User: Which surface does this 64-residue minibinder cover? Its target is a thiol:disulfide interchange protein DsbD N-terminal domain-containing protein from Actinomycetes.

Target: MHRALLAVVAAASLAQGCAAAGASSPSAELSGRLDDSGVTVVAALTTGPDGTRQVRAVFSPQKLGFHLYSMDLPPGGVSGLGVPTTVTVGGSLRAAGSPTADSPVRNLRIEELDVDLPVYPDGPVTIAVPVRRTGNGRAEVVVTYGACSPSSCLAPVRDRVIALVPVGT

Starting binder: MKKYYENLNKFEGQFNLSEEQLKDPKTIEFLDKLEKEAGAIIDEDPEKSSEIAIKLYKEYLKKQ

Modelled complex:
């Protein structure tokens, strides 16, 4: 609304964004964050214009050159290698569809072991899960992941619960 | 358990070891060799360290 009026003036200085006179993007209704083992995970419950809901979990390796394993990797890995990236929901949330990722899967070949590992490209990946929410109880996202570079693998995080809380609280 | 995964951080490929496997003497022996032989030279010669780690893992898989 009448925003700009003032703020802009001085402060706007700063970017903050921005300021445009623009509309802001819709924000998530609930969110939660985990920083562990070299990865930041931001999980949020969002509602689309058509009223459909999904959890979006953004897994962001903190350092360049690190990747995550595809959710298609078997639970025990390939020849015991790799921990799949997984997102499930709990508490007041129920899955209403299969998870999807926003990144293509690439093949990581380890010739000496004769294995092929499905990985996401280096950097962040978003996994989305369609959901329904029943009641007003605690909404939870449960994640598993492990980040690797060509020369290093970080400790995996398994079945870690991220509680989703109202944005802005 | 987290310590074993942290020791493995320096090698290509992330070993997906269950809690039960981490209690198995053969797995413990593998992890000890890995740290002693590959870990000892990872900073000096990371390529050789990786070669040793892969070889040890192949030997471990044959014992499973």
């Amino acid at each position: 609304m009448h925003r700009a009026l003032l703020a802009v003036v001085a402060a706007a200085s700063l970017a903050q964004g921005c300021a445009a006179a623009g509309a802001s993007s819709p924000s998530a209704e609930l969110s939660g964050r985990l920083d562990d083992s070299g990865v930041t995970v931001v999980a949020a419950l969002t509602t689309g214009p058509d009223g459909t809901r999904q959890v979006r979990a953004v897994f962001s390796p903190q350092k360049l050159g690190f990747h995550l394993y595809s959710m298609d990797l078997p639970p025990g890995g390939v020849s015991g290698l790799g921990v799949p990236t997984t997102v499930t929901v709990g508490g007041s949330l129920r899955a209403a569809g299969s998870p999807t990722a926003d990144s293509p899967v690439r093949n990581l070949r380890i010739e000496e072991l004769d294995v092929d590992l499905p990985v996401y490209p280096d950097g962040p990946v978003t996994i989305a899960v369609p959901v329904r929410r029943t009641g007003n109880g605690r909404a939870e996202v449960v994640v598993t992941y492990g980040a690797c570079s060509p020369s290093s693998c970080l400790a995996p995080v398994r079945d870690r619960v991220i509680a989703l809380v109202p944005v802005g609280t | 358990m987290k310590k074993y995964y942290e020791n493995l951080n320096k090698f290509e490929g992330q070993f997906n070891l269950s809690e039960e496997q981490l209690k198995d003497p053969k797995t413990i022996e593998f992890l000890d060799k890995l740290e002693k032989e590959a870990g000892a030279i990872i900073d000096e010669d990371p390529e050789k360290s990786s070669e040793i780690a892969i070889k040890l893992y192949k030997e471990y898989l044959k014992k499973q």

Advisor: It covers a glycine-rich loop from Pro75 to Val83, a helical patch at Glu112 and Leu113, and a stretch from Cys148 to Arg158. All structures and binding effects here are computed, not measured. Residues cited with numbers above 64 are the target's, and the rest are the binder's. Each mutant is built on and compared with the incumbent, the best design so far.

User: Is predicted binding preserved with Asn9 to Tyr, Phe11 to Leu, Asn16 to Val and Tyr57 to Phe? Asn9 shares a backbone hydrogen bond with Cys153, which Phe11 grazes. Asn16 hydrogen-bonds to Pro75, Gly80, Gly82 and Arg158, and Tyr57 to the backbone of Ser79 and Gly80.

Advisor: No, it's greatly reduced, and no reliable pose emerges. Losing both the amide and the hydroxyl that face the glycine-rich loop is a plausible cause.

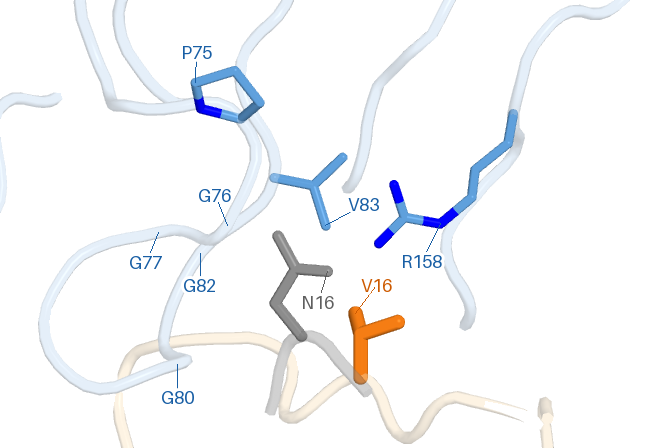
Asn16 to Val, with the old side chain gray, the new one orange, and target residues including Pro75, Gly82 and Arg158 blue. The close-ups each come from a single predicted structure, whose polar contacts are dashed; some don't hold up in repeat predictions, and the text doesn't count them.

User: Does Lys10 to His with Gln14 to Phe bind less well? Lys10 brushes Ser151 through Cys153. Gln14 lies against Cys148, Cys153 and Pro156 and hydrogen-bonds to Gly82 and Leu154.

Advisor: No, it's predicted to bind far better, and becomes the incumbent. His10 makes a backbone hydrogen bond with Cys153. Phe14 keeps the backbone bond to Gly82 and nestles against Leu81, Ile110 and Cys153, probably burying nonpolar surface better than glutamine can.

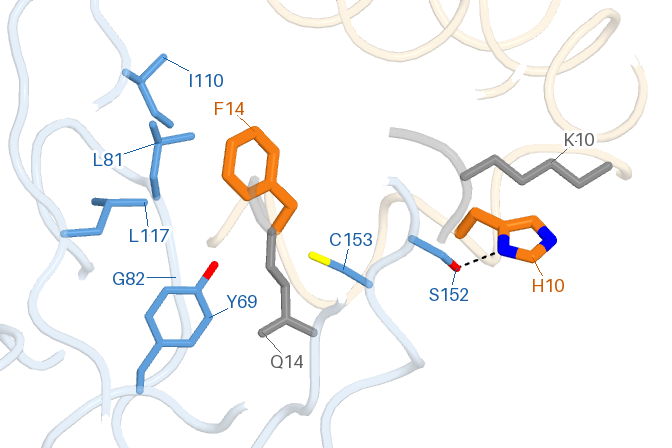
Gln14 to Phe and Lys10 to His, with target Leu81, Ile110 and Cys153.

User: Do Phe15 to His and Leu61 to Gln reduce the binder's hold? Phe15 rests on Leu81, while Leu61 just reaches Ser79 and Leu113.

Advisor: Yes, the modelled hold is much reduced, with no dependable pose. Both substitutions add polarity near target leucines, which may spoil hydrophobic packing.

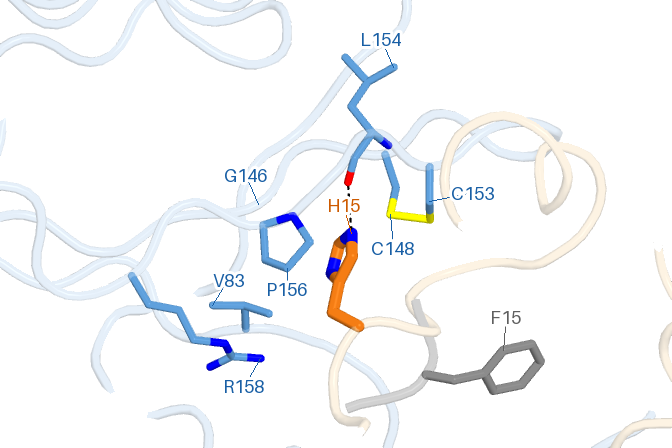
Phe15 to His, with target Val83, Cys148 and Pro156.

User: Is the combination of His10 to Pro, Phe15 to Ile, Asn16 to Tyr and Leu61 to Lys enhancing, neutral or detrimental? The old residues meet Cys153, Leu81, the glycine-rich loop and, faintly, Leu113, respectively.

Advisor: Strongly detrimental to predicted affinity, leaving the pose uncertain. Proline lacks a backbone NH and may disturb the first helix, while tyrosine may be too large for Asn16's place.

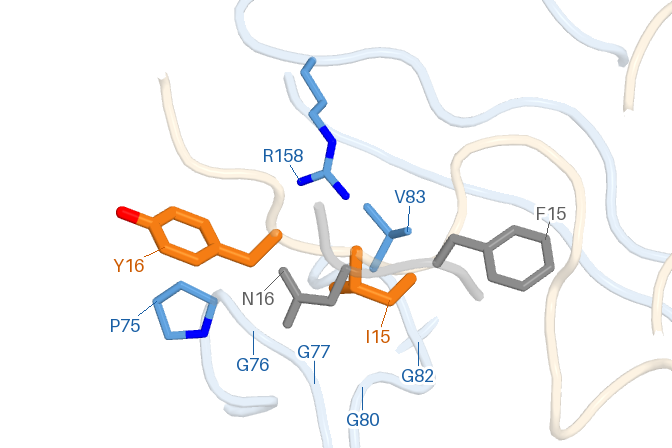
Asn16 to Tyr and Phe15 to Ile, with target Pro75, Gly80 and Arg158.

User: Does binding survive Asn9 to Met, Phe14 to Tyr, Asn16 to Leu and Leu61 to Thr? Asn9 and Leu61 make only glancing contact, whereas Phe14 sits against Leu81 and Ile110 and Asn16 bonds to the loop.

Advisor: No, predicted binding falls sharply. There is no trustworthy pose to inspect, but leucine's inability to form side-chain hydrogen bonds may contribute.

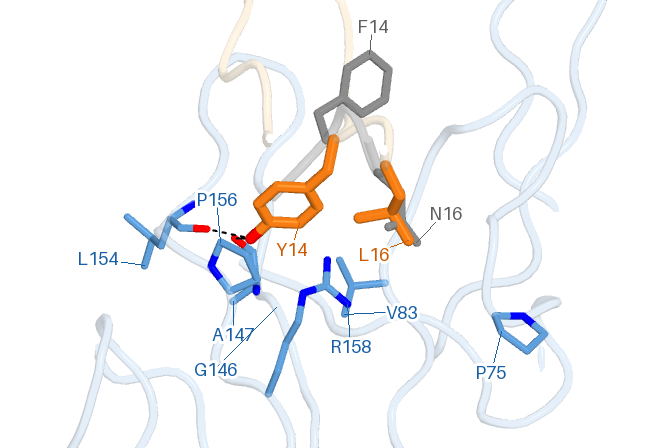
Phe14 to Tyr and Asn16 to Leu, with target Pro75, Val83 and Leu154.

User: Is binding weaker with Gly13 to Glu, Phe14 to Tyr and Ile42 to Leu? Gly13 skims Tyr69, Pro156 and their neighbours, Phe14 occupies its nonpolar patch, and Ile42 has no lasting target contact.

Advisor: Yes, far weaker in the prediction. The binder shifts, Glu13 meets Pro156 and Arg158, and Asn16 trades its Pro75 bond for others in the loop. Tyr14 leaves Leu81 and Ile110 for Tyr69, Cys148 and Pro156, bonding to Leu154's backbone. Its hydroxyl may favor that polar partner, though Glu13 could also drive the move.

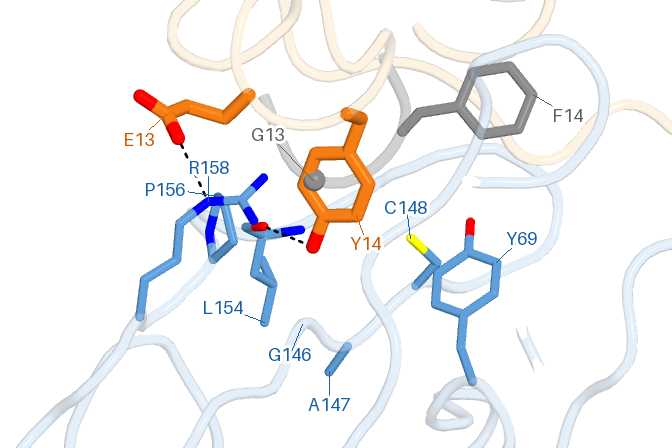
Phe14 to Tyr and Gly13 to Glu, with target Tyr69, Leu154 and Arg158.

User: Do Ser50 to Gly and Lys58 to Ile loosen the hold? Ser50 grazes Pro150 and Ser151. Lys58 bonds to Glu112's backbone and leans on Leu113.

Advisor: Yes, the computed hold is reduced. Ile58 touches Glu112 and Leu113 without the hydrogen bond. In the shifted pose Phe14 loses Leu81 and its Gly82 bond, and Asn16 loses its Pro75 bond. A lost anchor or a helix loosened by glycine could be responsible.

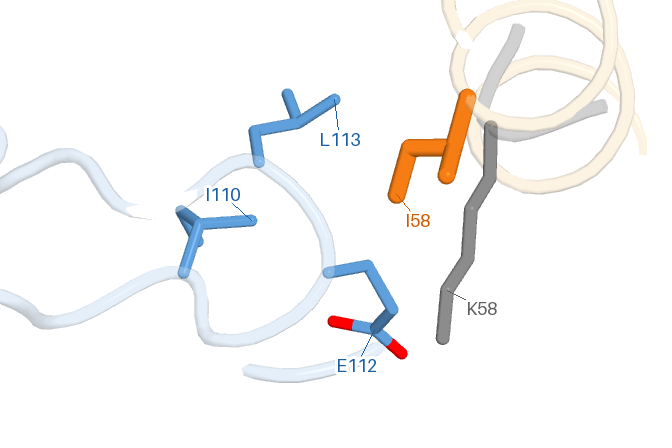
Lys58 to Ile, with target Ile110, Glu112 and Leu113.

User: Classify Phe15 to Leu, Ile54 to Met and Lys58 to Glu. Phe15 covers Leu81, Ile54 contacts Ile110, Glu112 and Leu113, and Lys58 bonds to Glu112.

Advisor: Highly detrimental, as modelled. The pose moves, Leu15 scarcely reaches Leu81, and Met54 keeps the same partners. Glu58 loses the hydrogen bond and puts a negative charge beside Glu112, so repulsion and thinner packing may both count.

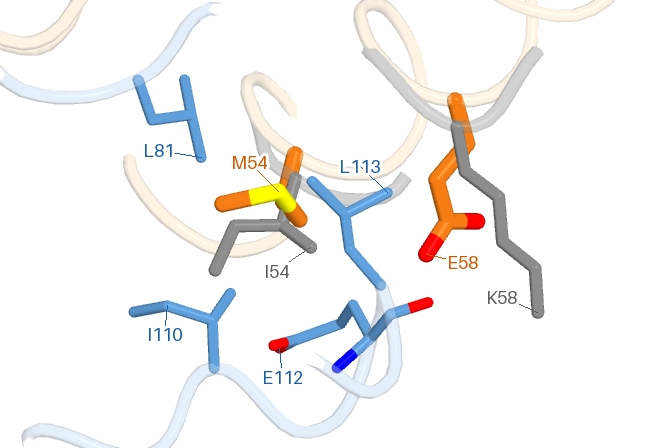
Ile54 to Met and Lys58 to Glu, with target Ile110, Glu112 and Leu113.

User: Is binding preserved with His10 to Pro, Phe15 to Ile and Asn16 to Tyr, which replace partners of Cys153, Leu81 and the glycine-rich loop?

Advisor: No, it's predicted to drop steeply, without a settled pose. Leu61 is intact here, so these three appear damaging enough without Lys61.

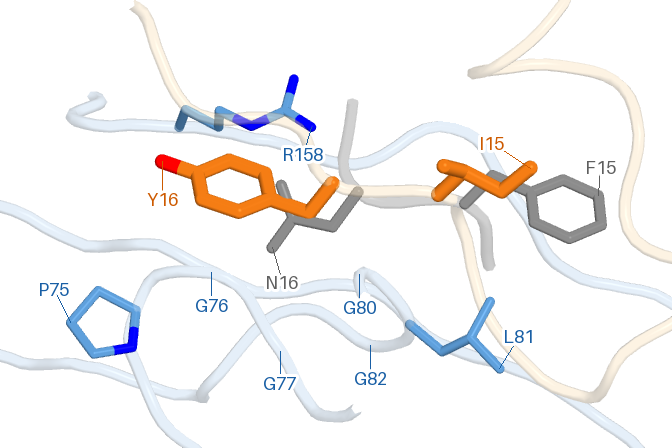
Asn16 to Tyr and Phe15 to Ile, with target Gly76, Leu81 and Arg158.

User: Does a mutant with Tyr4 to Glu, His10 to Lys and Lys36 to Glu bind less well? Only His10 has a steady contact, its backbone bond to Cys153.

Advisor: No, it's expected to bind about as well, and the incumbent stays. Lys10 merely brushes Cys153. This suggests that Phe14 supplies most of the earlier gain, although the glutamates could mask a cost.

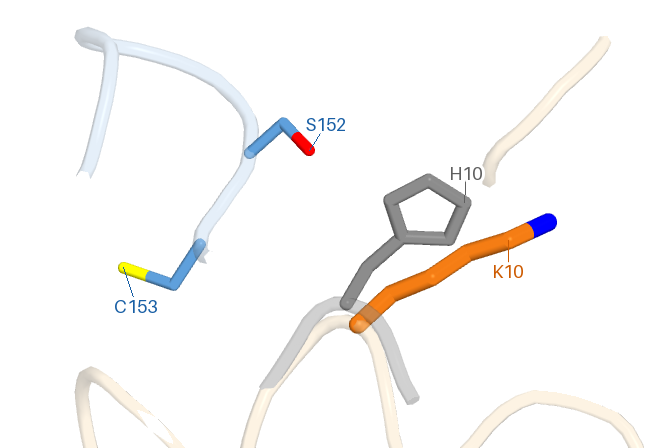
His10 to Lys, with target Ser152 and Cys153.

User: Do Asn9 to Glu and Ser50 to Ala reduce the hold? Asn9 lightly touches Cys153 through Ala155, as Ser50 does Pro150 and Ser151.

Advisor: Yes, the predicted hold is greatly reduced. The binder shifts, Glu9 skims Ser152 through Leu154, and Ala50 has no stable contact. Such faint contacts don't explain so large a loss.

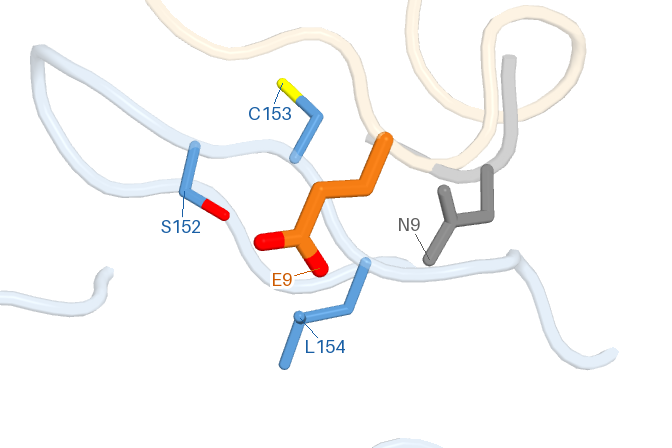
Asn9 to Glu, with target Ser152, Cys153 and Leu154.

User: How would you classify His10 to Pro, Asn16 to Tyr and Ile54 to Val? His10 bonds to Cys153, Asn16 to the loop and Arg158, and Ile54 lies on the helical patch.

Advisor: Severely detrimental to computed affinity, with no credible pose. Phe15 is retained this time, so suspicion falls on the recurring Pro10 and Tyr16, without clearing the smaller Val54.

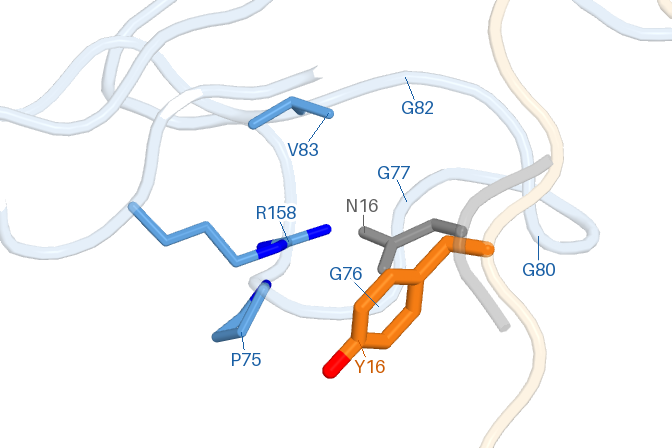
Asn16 to Tyr, with target Pro75, Gly82 and Arg158.

User: Is binding maintained with just Phe14 to Tyr and Asn16 to Leu, at the Leu81 and Ile110 patch and the glycine-rich loop respectively?

Advisor: No, modelled binding is much reduced, and the placement is unresolved. A hydroxyl at a nonpolar site and a hydrocarbon at a hydrogen-bonding site could each be mismatched.

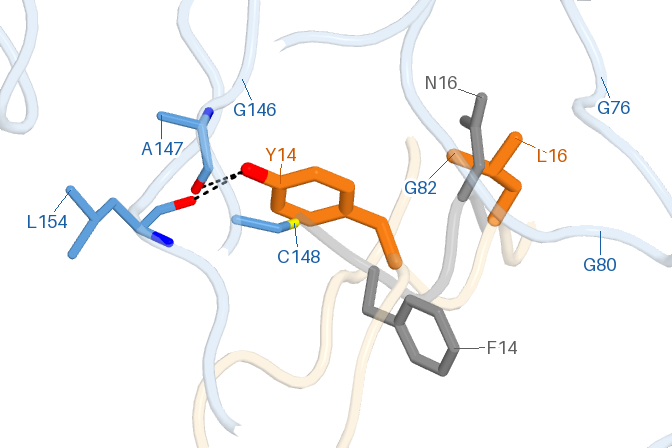
Phe14 to Tyr and Asn16 to Leu, with target Gly80, Gly82 and Cys148.

User: Is binding poorer with Tyr4 to Glu, Lys26 to Leu and Lys36 to Glu? None of the three consistently touches the target.

Advisor: No, it's predicted to be better, and this mutant becomes the incumbent. The new residues make no steady contact either, so the interface offers no explanation. Altered overall charge or helix stability might.

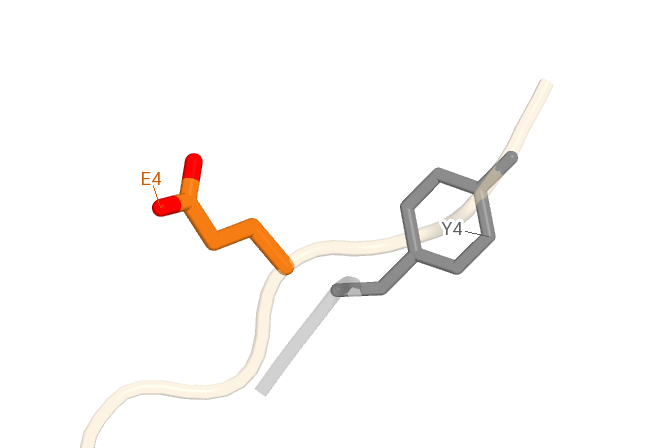
Tyr4 to Glu, with no target residue near enough to draw.

User: Do Asn9 to Pro, Leu22 to Lys, Ile42 to Val and Ser50 to Ala weaken the hold? Asn9 grazes Cys153, Ser50 grazes Pro150 and Ser151, and the others lack regular contact.

Advisor: No, the modelled hold becomes firmer, and all four pass into the incumbent. Pro9 brushes Cys153 through Ala155, and Ala50 settles against Ser151. That packing may help, but Ala50 also appears in the much poorer Glu9 mutant, so any benefit seems to depend on context.

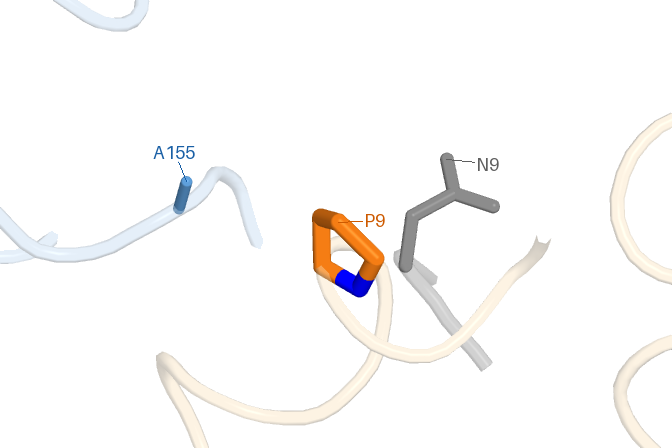
Asn9 to Pro, with target Ala155.

User: Classify Gly13 to Trp, Asn16 to Trp, Ala50 to Asn and Lys58 to His. Gly13 lies close to Tyr69 and Pro156, Asn16 bonds to the loop, Ala50 meets Ser151, and Lys58 bonds to Glu112.

Advisor: Very detrimental in the prediction, with no convincing pose. Two bulky indoles may not fit where the chains approach so closely, though the other substitutions could contribute.

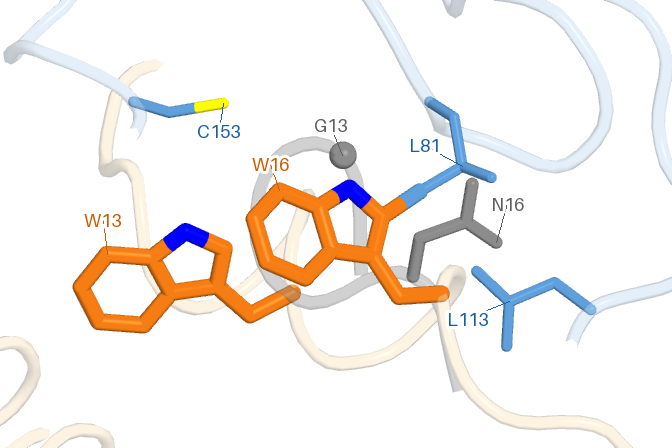
Asn16 to Trp and Gly13 to Trp, with target Leu81, Leu113 and Cys153.

User: Is binding preserved with His10 to Phe and Asn16 to Val? His10 now only grazes Cys153, while Asn16 retains its hydrogen bonds.

Advisor: No, predicted binding is far lower. Phe10 still grazes Cys153, but Val16 keeps only a faint contact with Arg158, the pose shifts, and binder Glu12 comes off Pro156. The lost bonds to the loop are the likeliest cause.

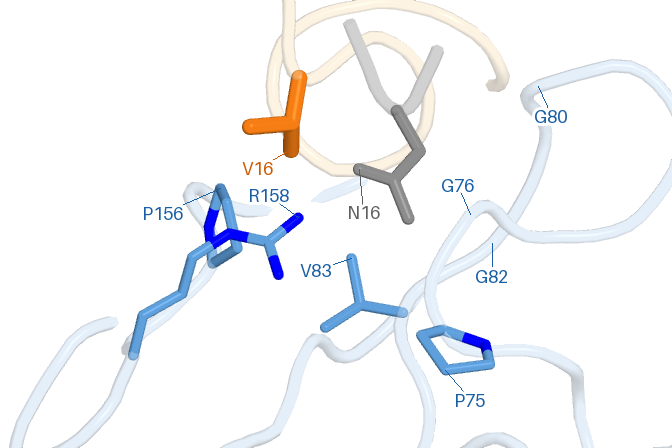
Asn16 to Val, with target Pro75, Gly82 and Arg158.

User: Which design is best overall?

Advisor: The incumbent carrying Glu4, Pro9, His10, Phe14, Lys22, Leu26, Glu36, Val42 and Ala50. It is predicted to bind far better than the start, with a confidently modelled interface.

Its sequence: MKKEYENLPHFEGFFNLSEEQKKDPLTIEFLDKLEEEAGAIVDEDPEKSAEIAIKLYKEYLKKQ

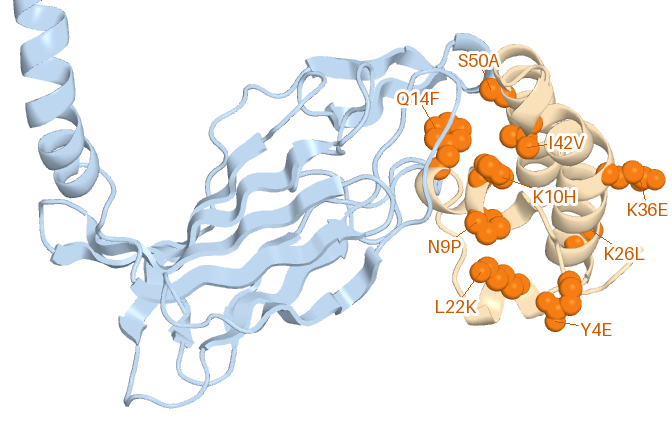
The final complex, with the target pale blue, the binder pale orange, and side chains that differ from the start as orange spheres.

User: What does this target want from a binder?

Advisor: The predictions favor a core of Phe14, Phe15 and Asn16: a nonpolar ring against Leu81, Ile110 and Cys153, another on Leu81, and a small amide residue hydrogen-bonding to the glycine-rich loop and Arg158. On the binder's fourth helix, they favor keeping hydrophobic Ile54 against Leu113, with Tyr57 and Lys58 bonding to the backbone of Ser79 and Glu112. Glu12 and Ala50 add packing against Pro156 and Ser151.

They argue most consistently against replacing Asn16, since every mutant with Val, Leu, Tyr or Trp there fares far worse. They also disfavor mutants with Tyr14, Pro10, a larger residue at Gly13, or replacements for Phe15 or Lys58. Because the substitutions always come in groups, each of these preferences remains an inference.